# Editing an antibody against glycine cleavage system H protein

The target is glycine cleavage system H protein from Paenibacillaceae: MEIVQEYKYSEGHIWVRIDGNRATIGLTDFAQEEFGIIVFIELPEVGEKLTAGEPLGSMESVKTVTELYAPLSGQVLDINRELGSNPGLINMSPYHKGWILTMALEDPSELDGLWDAARYEQTYAHE

The starting antibody Fv, numbered sequentially along each chain, is: VH: QVQLKESGPGILQPSQTLSLTCSFSGFSDELRKSAFSWIRQPSGKGLEWLAHIGYLGRKKYNPSLKSRLKISKDTSNNQVFLKITSVDTADTATYYCVQRPRPYWGQGTSVTVSS VL: DIVLTQSPGSLAVSLGQRATISCRASESLQILKYILLHWYQQKPGQPPKLLIYRGDERESGIPDRFSGSGSRTDFTLTINPVEADDVATYYCQQILLVPLTFGAGTKLEIK

The two are predicted to dock like this:
């Protein structure tokens, strides 16, 4: 399992990189391995409001369709437009080229509910 | 167990709007997490993918027809729809509804655009 | 767009012999170990029927005489032995990139 120690993590397999009042999010290496190769992804629009714990989008893999849950509340600032035509970037480069969106944080206190890398690894490493 | 059935007008004239419905039934809770595509096939010819609608309703279109296509769905009534505006004889084909990610095809509905 | 080139366009095979159908992609259809290509059989008046899922995984109910193989850009559907019920057109489909595309088809006949 590849992990980025500096990132925060949701129980829903979303990594979060914090940059001041902004966050970049994507799918973890563990989750992309479990879900299989992603062939379609549904992303929100720039400007859309996300609510922590509610769906932000969905992924269709070769195995199944599943929802992506927002790790934090706030407004979408940008989306990775390469994922529209090449969603397999999430599988090949989950922490880098496979980023999903950036957002402005509405409530920075929600960061306290995210997991550090150690907790995420301990929760999922043996599954 | 899952059944997909397409329906449409059969015959229409050039410049009209083609409206197609795909009704599906016999699905489990996992199948509610499905996405759908429309694919067409002119008689004696190959298959052409037209449109895709994701689980949450976001849409993708074949760029060659994008301005004329509208896909939508009504999950409460288990239906997926396709509209093609300004049809001409080149739109004559059998139209299929296909469930994804595991491709499951309906029986198809024949559409003829006659002048 | 990813172009799929099937060969041959048509094929006549004696009963009990092997049929080999090729599909070549303009770009690799392989991500990691996954092959993002399907094979279909279509008989006149019927919808396409899934034979091979993801390059080499036989669909439920499909006889062992159908097999898929290949990697990256070169894929093969093999029917061995060919039976009379196999008279049909065979299509490959890529599911890697939108627009999703199909090969032009290979017609199989019994000679």
């Amino acid at each position: 399992m590849e992990i980025v120690q500096e990132y925060k993590y949701s129980e829903g397999h979303i990594w979060v990189r914090i940059d001041g009042n902004r966050a970049t999010i994507g799918l973890t290496d563990f989750a992309q391995e479990e879900f299989g190769i992603i062939v379609f992804i549904e992303l929100p629009e720039v400007g859309e409001k996300l609510t922590a714990g509610e769906p932000l989008g969905s992924m269709e893999s070769v195995k199944t369709v599943t929802e992506l849950y927002a790790p934090l509340s706030g407004q979408v600032l940008d989306i990775n437009r390469e994922l529209g035509s090449n969603p397999g970037l999430i599988n090949m480069s989950p922490y880098h080229k496979g980023w999903i969106l950036t957002m402005a944080l509405e409530d920075p206190s929600e960061l306290d509910g995210l997991w550090d890398a150690a907790r995420y690894e301990q929760t999922y490493a043996h599954e | 167990q899952v059944q997909l059935k397409e329906s449409g007008p059969g015959i229409l004239q050039p410049s009209q709007t083609l409206s197609l419905t795909c009704s599906f039934s016999g699905f489990s809770d996992e199948l509610r997490k499905s996405a759908f595509s429309w694919i067409r096939q002119p008689s004696g010819k190959g298959l052409e993918w037209l449109a895709h609608i994701g689980y949450l309703g976001r849409k993708k279109y074949n760029p060659s027809l994008k301005s004329r296509l509208k896909i939508s769905k009504d999950t409460s009534n288990n239906q997926v729809f396709l509209k093609i505006t300004s049809v001409d004889t080149a739109d004559t084909a059998t139209y299929y509804c296909v469930q994804r990610p595991r491709p499951y095809w309906g029986q198809g509905t024949s559409v003829t655009v006659s002048s | 767009d990813i172009v799929l080139t099937q060969s041959p366009g048509s094929l006549a095979v004696s009963l009990g012999q092997r049929a080999t159908i090729s599909c070549r992609a303009s770009e690799s259809l392989q991500i990691l170990k996954y092959i993002l290509l399907h094979w279909y059989q279509q008989k006149p008046g019927q919808p396409p029927k899934l034979l091979i899922y993801r390059g080499d995984e036989r669909e439920s109910g499909i006889p062992d005489r159908f097999s898929g193989s290949g990697s990256r850009t070169d894929f093969t559907l093999t029917i061995n032995p060919v039976e009379a019920d196999d008279v049909a057109t065979y299509y490959c489909q890529q599911i890697l990139l939108v627009p999703l595309t199909f090969g032009a088809g290979t017609k199989l006949e019994i000679k």

All structures and outcomes here come from computation, not from measurements of binding.

1. Heavy-chain L56H is predicted to weaken binding. It swaps a hydrophobic leucine in CDR-H2 for a polar ring. Neither version has a reliably modelled position on the target, so contacts cannot explain the loss. The starting design remains the template, the best design so far.

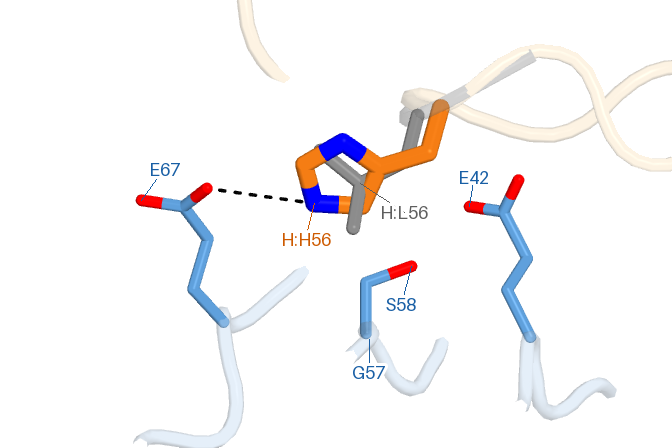
Heavy-chain L56H near target Glu42, Gly57, Ser58 and Glu67, with the old side chain gray, the new one orange and target residues blue. Here and below, any dashes link polar atoms that lie close in one sampled model; some don't hold up in repeat predictions, and the text doesn't count them.

2. Heavy-chain A35R scores below the template. A long, charged side chain replaces a methyl group in CDR-H1. Crowding is a possible cause, but the placement of the antibody is too uncertain to tell.

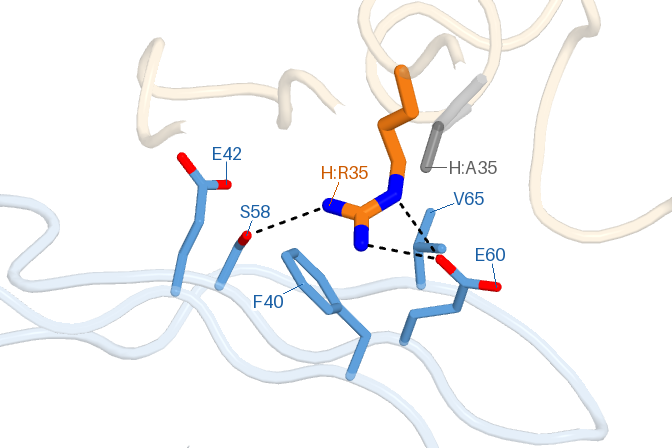
Heavy-chain A35R with target Phe40, Glu42, Ser58, Glu60 and Val65.

3. Heavy-chain R100H leaves predicted binding about the same. The new CDR-H3 histidine only grazes target Glu60, and there is no dependable model of the arginine's contacts for comparison. Arg100 stays.

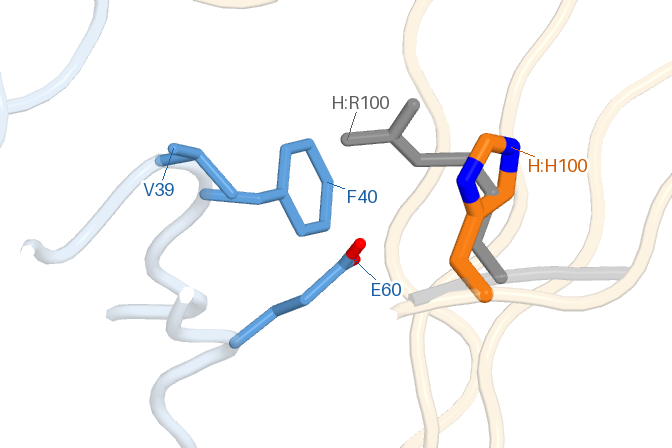
Heavy-chain R100H beside target Val39, Phe40 and Glu60.

4. Heavy-chain H52I brings a predicted loss. Isoleucine removes this CDR-H2 side chain's ability to form hydrogen bonds, though with both complexes uncertain, no particular interaction can be blamed.

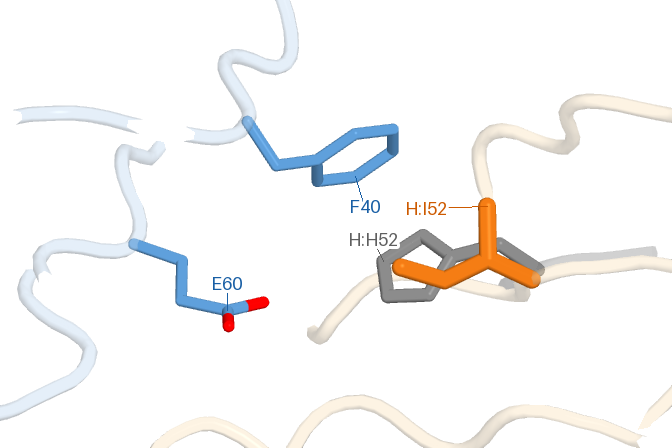
Heavy-chain H52I with target Phe40 and Glu60.

5. Heavy-chain R58I + light-chain Y34I + light-chain L36K is predicted to impair binding. The set takes a positive charge from CDR-H2, while CDR-L1 gains one and loses an aromatic ring. No trustworthy arrangement emerges, and the edits' effects cannot be separated.

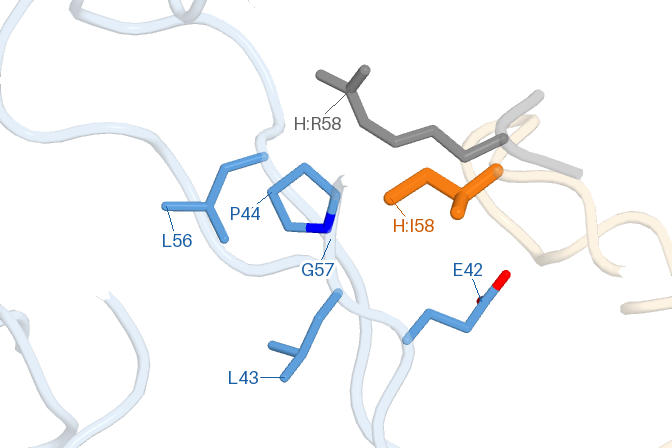
Heavy-chain R58I near target Glu42, Leu43 and Pro44, with the old binder laid onto the new pose.

6. Heavy-chain L56Y + heavy-chain P101E + light-chain L32Y scores below the template. Tyrosines replace leucines in CDR-H2 and CDR-L1, and an acid replaces a rigid proline in CDR-H3. The docking is still too uncertain to supply a reason.

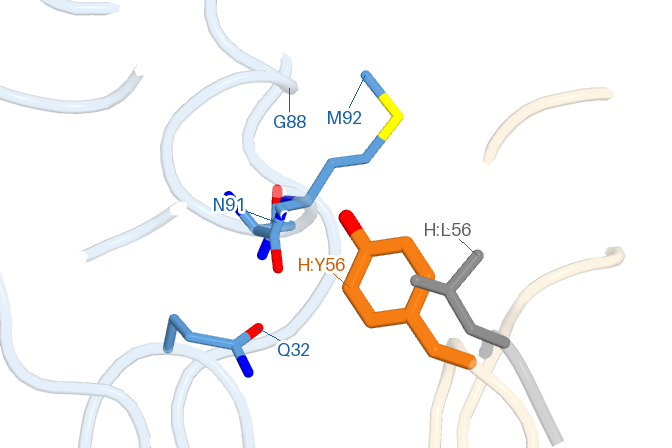
Heavy-chain L56Y near target Gln32, Gly88, Asn91 and Met92, with the old binder superimposed on the new pose.

7. For heavy-chain P101G + light-chain Y34R + light-chain R54K, the result is a predicted loss. Glycine may loosen CDR-H3, but CDR-L1 and CDR-L2 change too, and no reliable contacts point to any one edit.

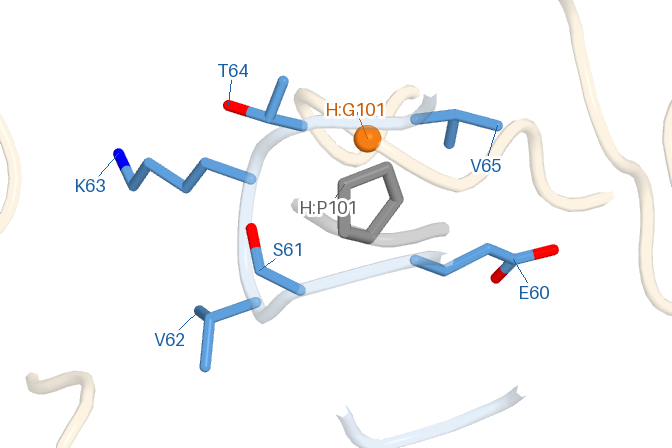
Heavy-chain P101G alongside the target stretch from Glu60 to Val65.

8. Heavy-chain R100T scores about level with the template. A short, neutral side chain does as well here as arginine. Since neither design settles convincingly on the target, this says little about what the position would need in a formed interface.

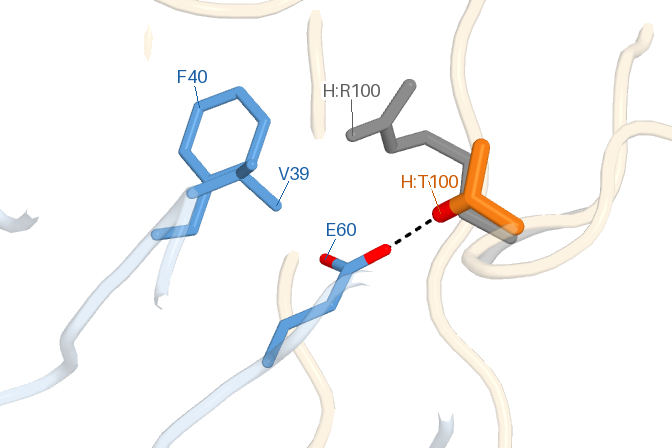
Heavy-chain R100T with target Val39, Phe40 and Glu60.

9. Heavy-chain K60F is predicted to strengthen binding greatly. The antibody now has a well-defined placement, with the new CDR-H2 phenylalanine resting against Phe40 on a target strand. A broad, nonpolar ring probably covers that aromatic side chain better than a flexible, charged lysine can. This design becomes the template.

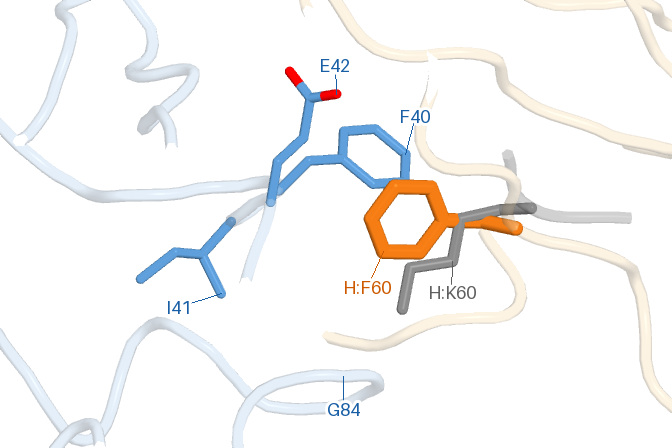
Heavy-chain K60F with target Phe40, Ile41, Glu42 and Gly84.

10. Light-chain L32Q yields a predicted gain. Both leucine and glutamine at this CDR-L1 position merely brush target Asn91, so the contacts do not account for it. A polar side chain may simply suit the edge of the interface better. The edit is carried forward.

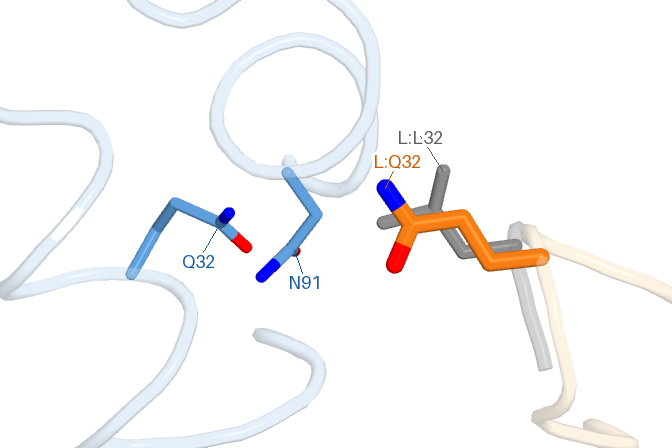
Light-chain L32Q near target Gln32 and Asn91.

11. Heavy-chain L56H + light-chain L96F + light-chain L100I scores far below the template. Heavy-chain His56 trades leucine's packing on target Glu42 for packing and a hydrogen bond with Glu67. In CDR-L3, Phe96 makes only glancing contact, as leucine did, and Ile100 still meets target Phe40.

Elsewhere, heavy-chain Arg100 leaves target Phe40, light-chain Ile95 leaves target Val39, and light-chain Val98 loses its backbone hydrogen bond with target Ser85. These losses plausibly outweigh the new bond, but cannot be assigned to a single edit.

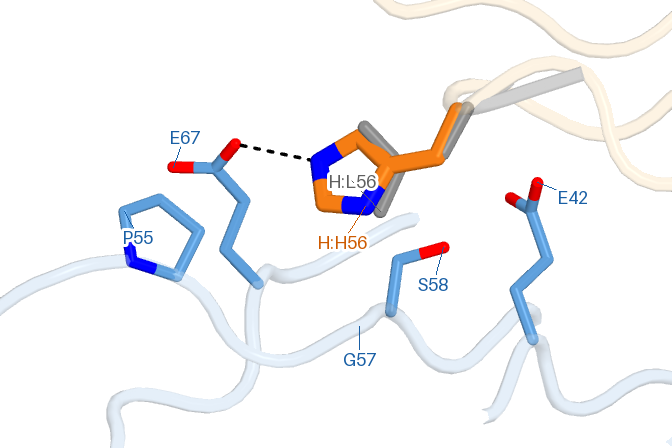
Heavy-chain L56H with target Glu42, Pro55, Gly57, Ser58 and Glu67.

12. Heavy-chain R58K is predicted to weaken binding. The CDR-H2 arginine forms salt bridges with target Glu45 and Glu48, hydrogen-bonds to the backbone of Leu43 and lies against Pro44. Of these, lysine keeps only the Glu45 bridge, although the Glu42 contacts survive. The charge is unchanged, so arginine's wide guanidinium group, which can reach several partners at once, is the likely advantage.

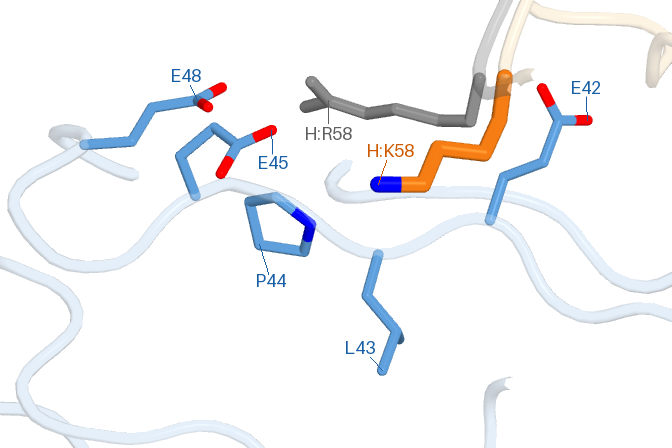
Heavy-chain R58K with target Glu42, Leu43, Pro44, Glu45 and Glu48.

13. Heavy-chain F60L produces a large predicted loss. Leucine still touches target Phe40, but heavy-chain Trp49 and Arg100 no longer do. Arg100 gains packing on target Glu60, while heavy-chain Pro101 loses target Lys63. Hydrophobicity alone appears insufficient: the larger, flat ring may hold the surrounding cluster together. Phe60 stays.

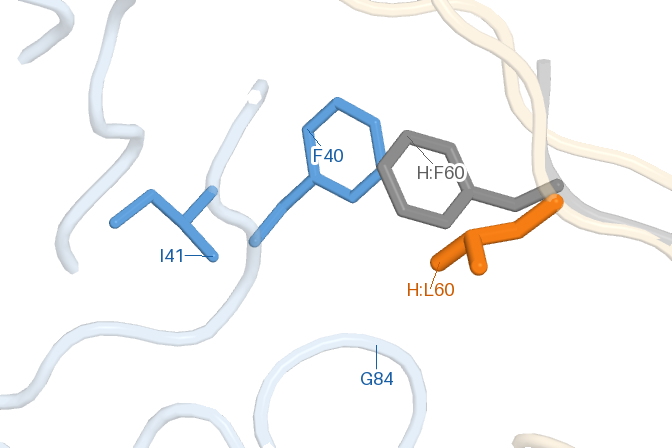
Heavy-chain F60L beside target Phe40, Ile41 and Gly84.

14. Heavy-chain H52R + heavy-chain L56F + light-chain R54S is predicted to impair binding. Heavy-chain Arg52 turns histidine's hydrogen bond with target Glu60 into a salt bridge, and Phe56 extends its packing to target Pro55 and Glu67. Light-chain Tyr34 also picks up target Gly36.

However, light-chain Ser54 scarcely reaches target Val62, where arginine had packed. Heavy-chain Trp49 loses target Phe40, and heavy-chain Arg58 loses target Pro44 and the Glu45 salt bridge. The new contacts seem not to repay the disruption, whichever edit causes it.

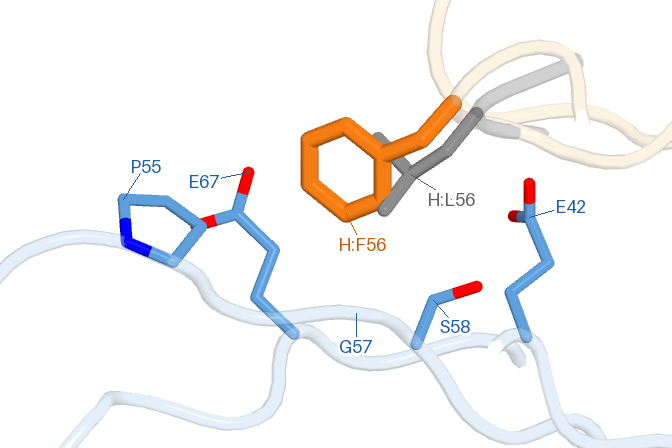
Heavy-chain L56F with target Glu42, Pro55, Gly57, Ser58 and Glu67.

15. Heavy-chain A35G is predicted to improve binding. Alanine and glycine both make only marginal contact with target Glu60, which leaves the gain unexplained. Together with the earlier loss for arginine, it suggests that a small residue suits this spot, perhaps by leaving room for its neighbours. Gly35 joins the template.

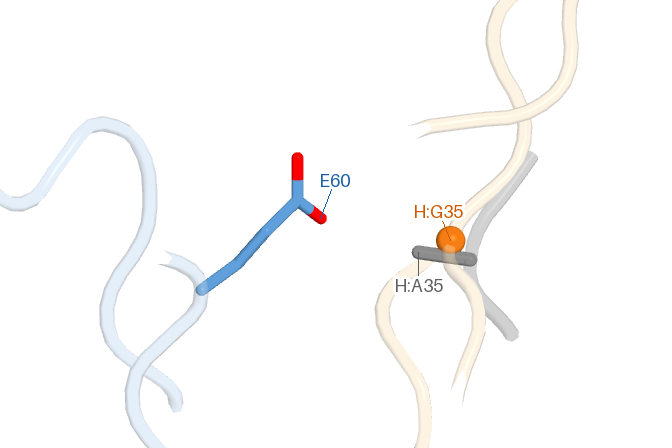
Heavy-chain A35G near target Glu60.

16. Heavy-chain L56R makes no clear difference to predicted binding. Arginine preserves leucine's contacts with target Glu42, Gly57 and Ser58 and adds a salt bridge to Glu67. The cost of taking charged groups out of water may cancel that benefit. The template keeps Leu56.

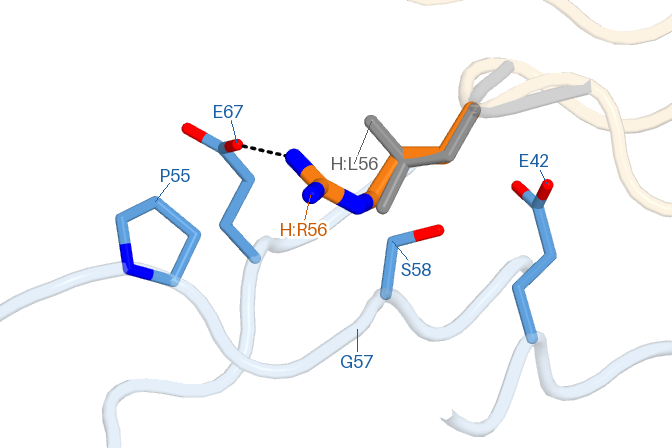
Heavy-chain L56R with target Glu42, Pro55, Gly57, Ser58 and Glu67.

17. Heavy-chain L56R + heavy-chain G57S + light-chain L100Q scores above the template. Heavy-chain Arg56 again pairs with target Glu67, though it no longer packs on Glu42. Heavy-chain Ser57 keeps glycine's backbone hydrogen bond to target Glu42. Light-chain Gln100 only skims target Val39 and Phe40, whereas leucine pressed against Phe40.

Since L56R alone was neutral, the gain probably involves one or both of the other edits. Serine might steady the loop, but the contacts offer no clear explanation. All three edits are kept.

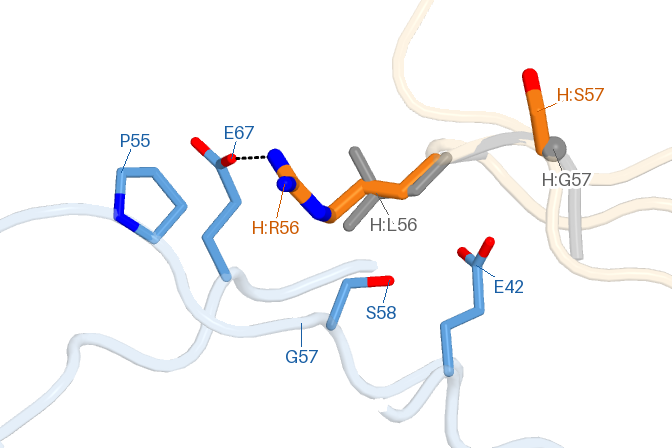
Heavy-chain L56R + G57S with target Glu42, Pro55, Gly57, Ser58 and Glu67.

The best design carries heavy-chain A35G + L56R + G57S + K60F and light-chain L32Q + L100Q. It has a confidently modelled interface and scores far above the start: VH: QVQLKESGPGILQPSQTLSLTCSFSGFSDELRKSGFSWIRQPSGKGLEWLAHIGYRSRKFYNPSLKSRLKISKDTSNNQVFLKITSVDTADTATYYCVQRPRPYWGQGTSVTVSS VL: DIVLTQSPGSLAVSLGQRATISCRASESLQIQKYILLHWYQQKPGQPPKLLIYRGDERESGIPDRFSGSGSRTDFTLTINPVEADDVATYYCQQILLVPQTFGAGTKLEIK

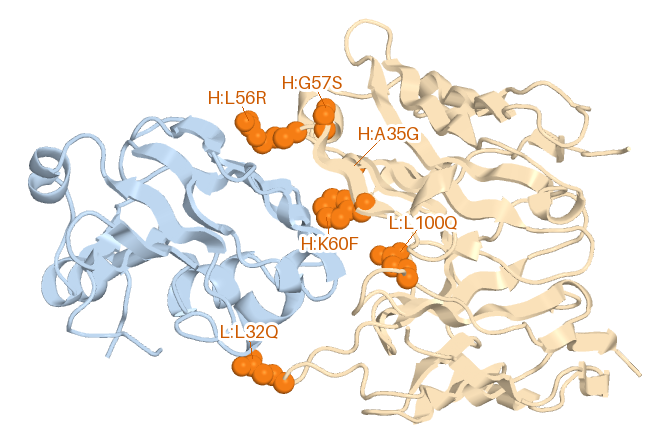
The whole final complex, with the target pale blue, the binder pale orange and side chains that differ from the start as orange spheres.

Above all, the predictions favor an aromatic ring against target Phe40. Phenylalanine at heavy-chain position 60 does far better than lysine or leucine, and heavy-chain Trp49, His52 and Arg100 and light-chain Val98 complete that cluster.

They also favor hydrogen-bond donors and positive charge facing the target's glutamates. The backbone of heavy-chain residues 55 to 58 bonds to target Glu42, and heavy-chain Arg58, preferred over lysine, reaches Glu45 and Glu48. Heavy-chain His52 and Arg100 engage target Glu60. Heavy-chain position 56 accepts leucine or arginine, while every design with a ring there scores lower, though only histidine is tried alone.

Around this core, the modelled interface relies largely on nonpolar packing. Heavy-chain Pro101 lies along target Lys63 to Val65. Light-chain Ile31, Tyr34 and Leu36 cover target Ile37, light-chain Ile95 meets Val39, and the light-chain Val98 backbone bonds to Ser85. Glycine is favored at heavy-chain position 35 and glutamine at light-chain position 32.

What the predictions disfavor is bulk at heavy-chain position 35, a non-aromatic residue at heavy-chain position 60, and sets of edits that win a new polar contact while loosening the packing around target Phe40.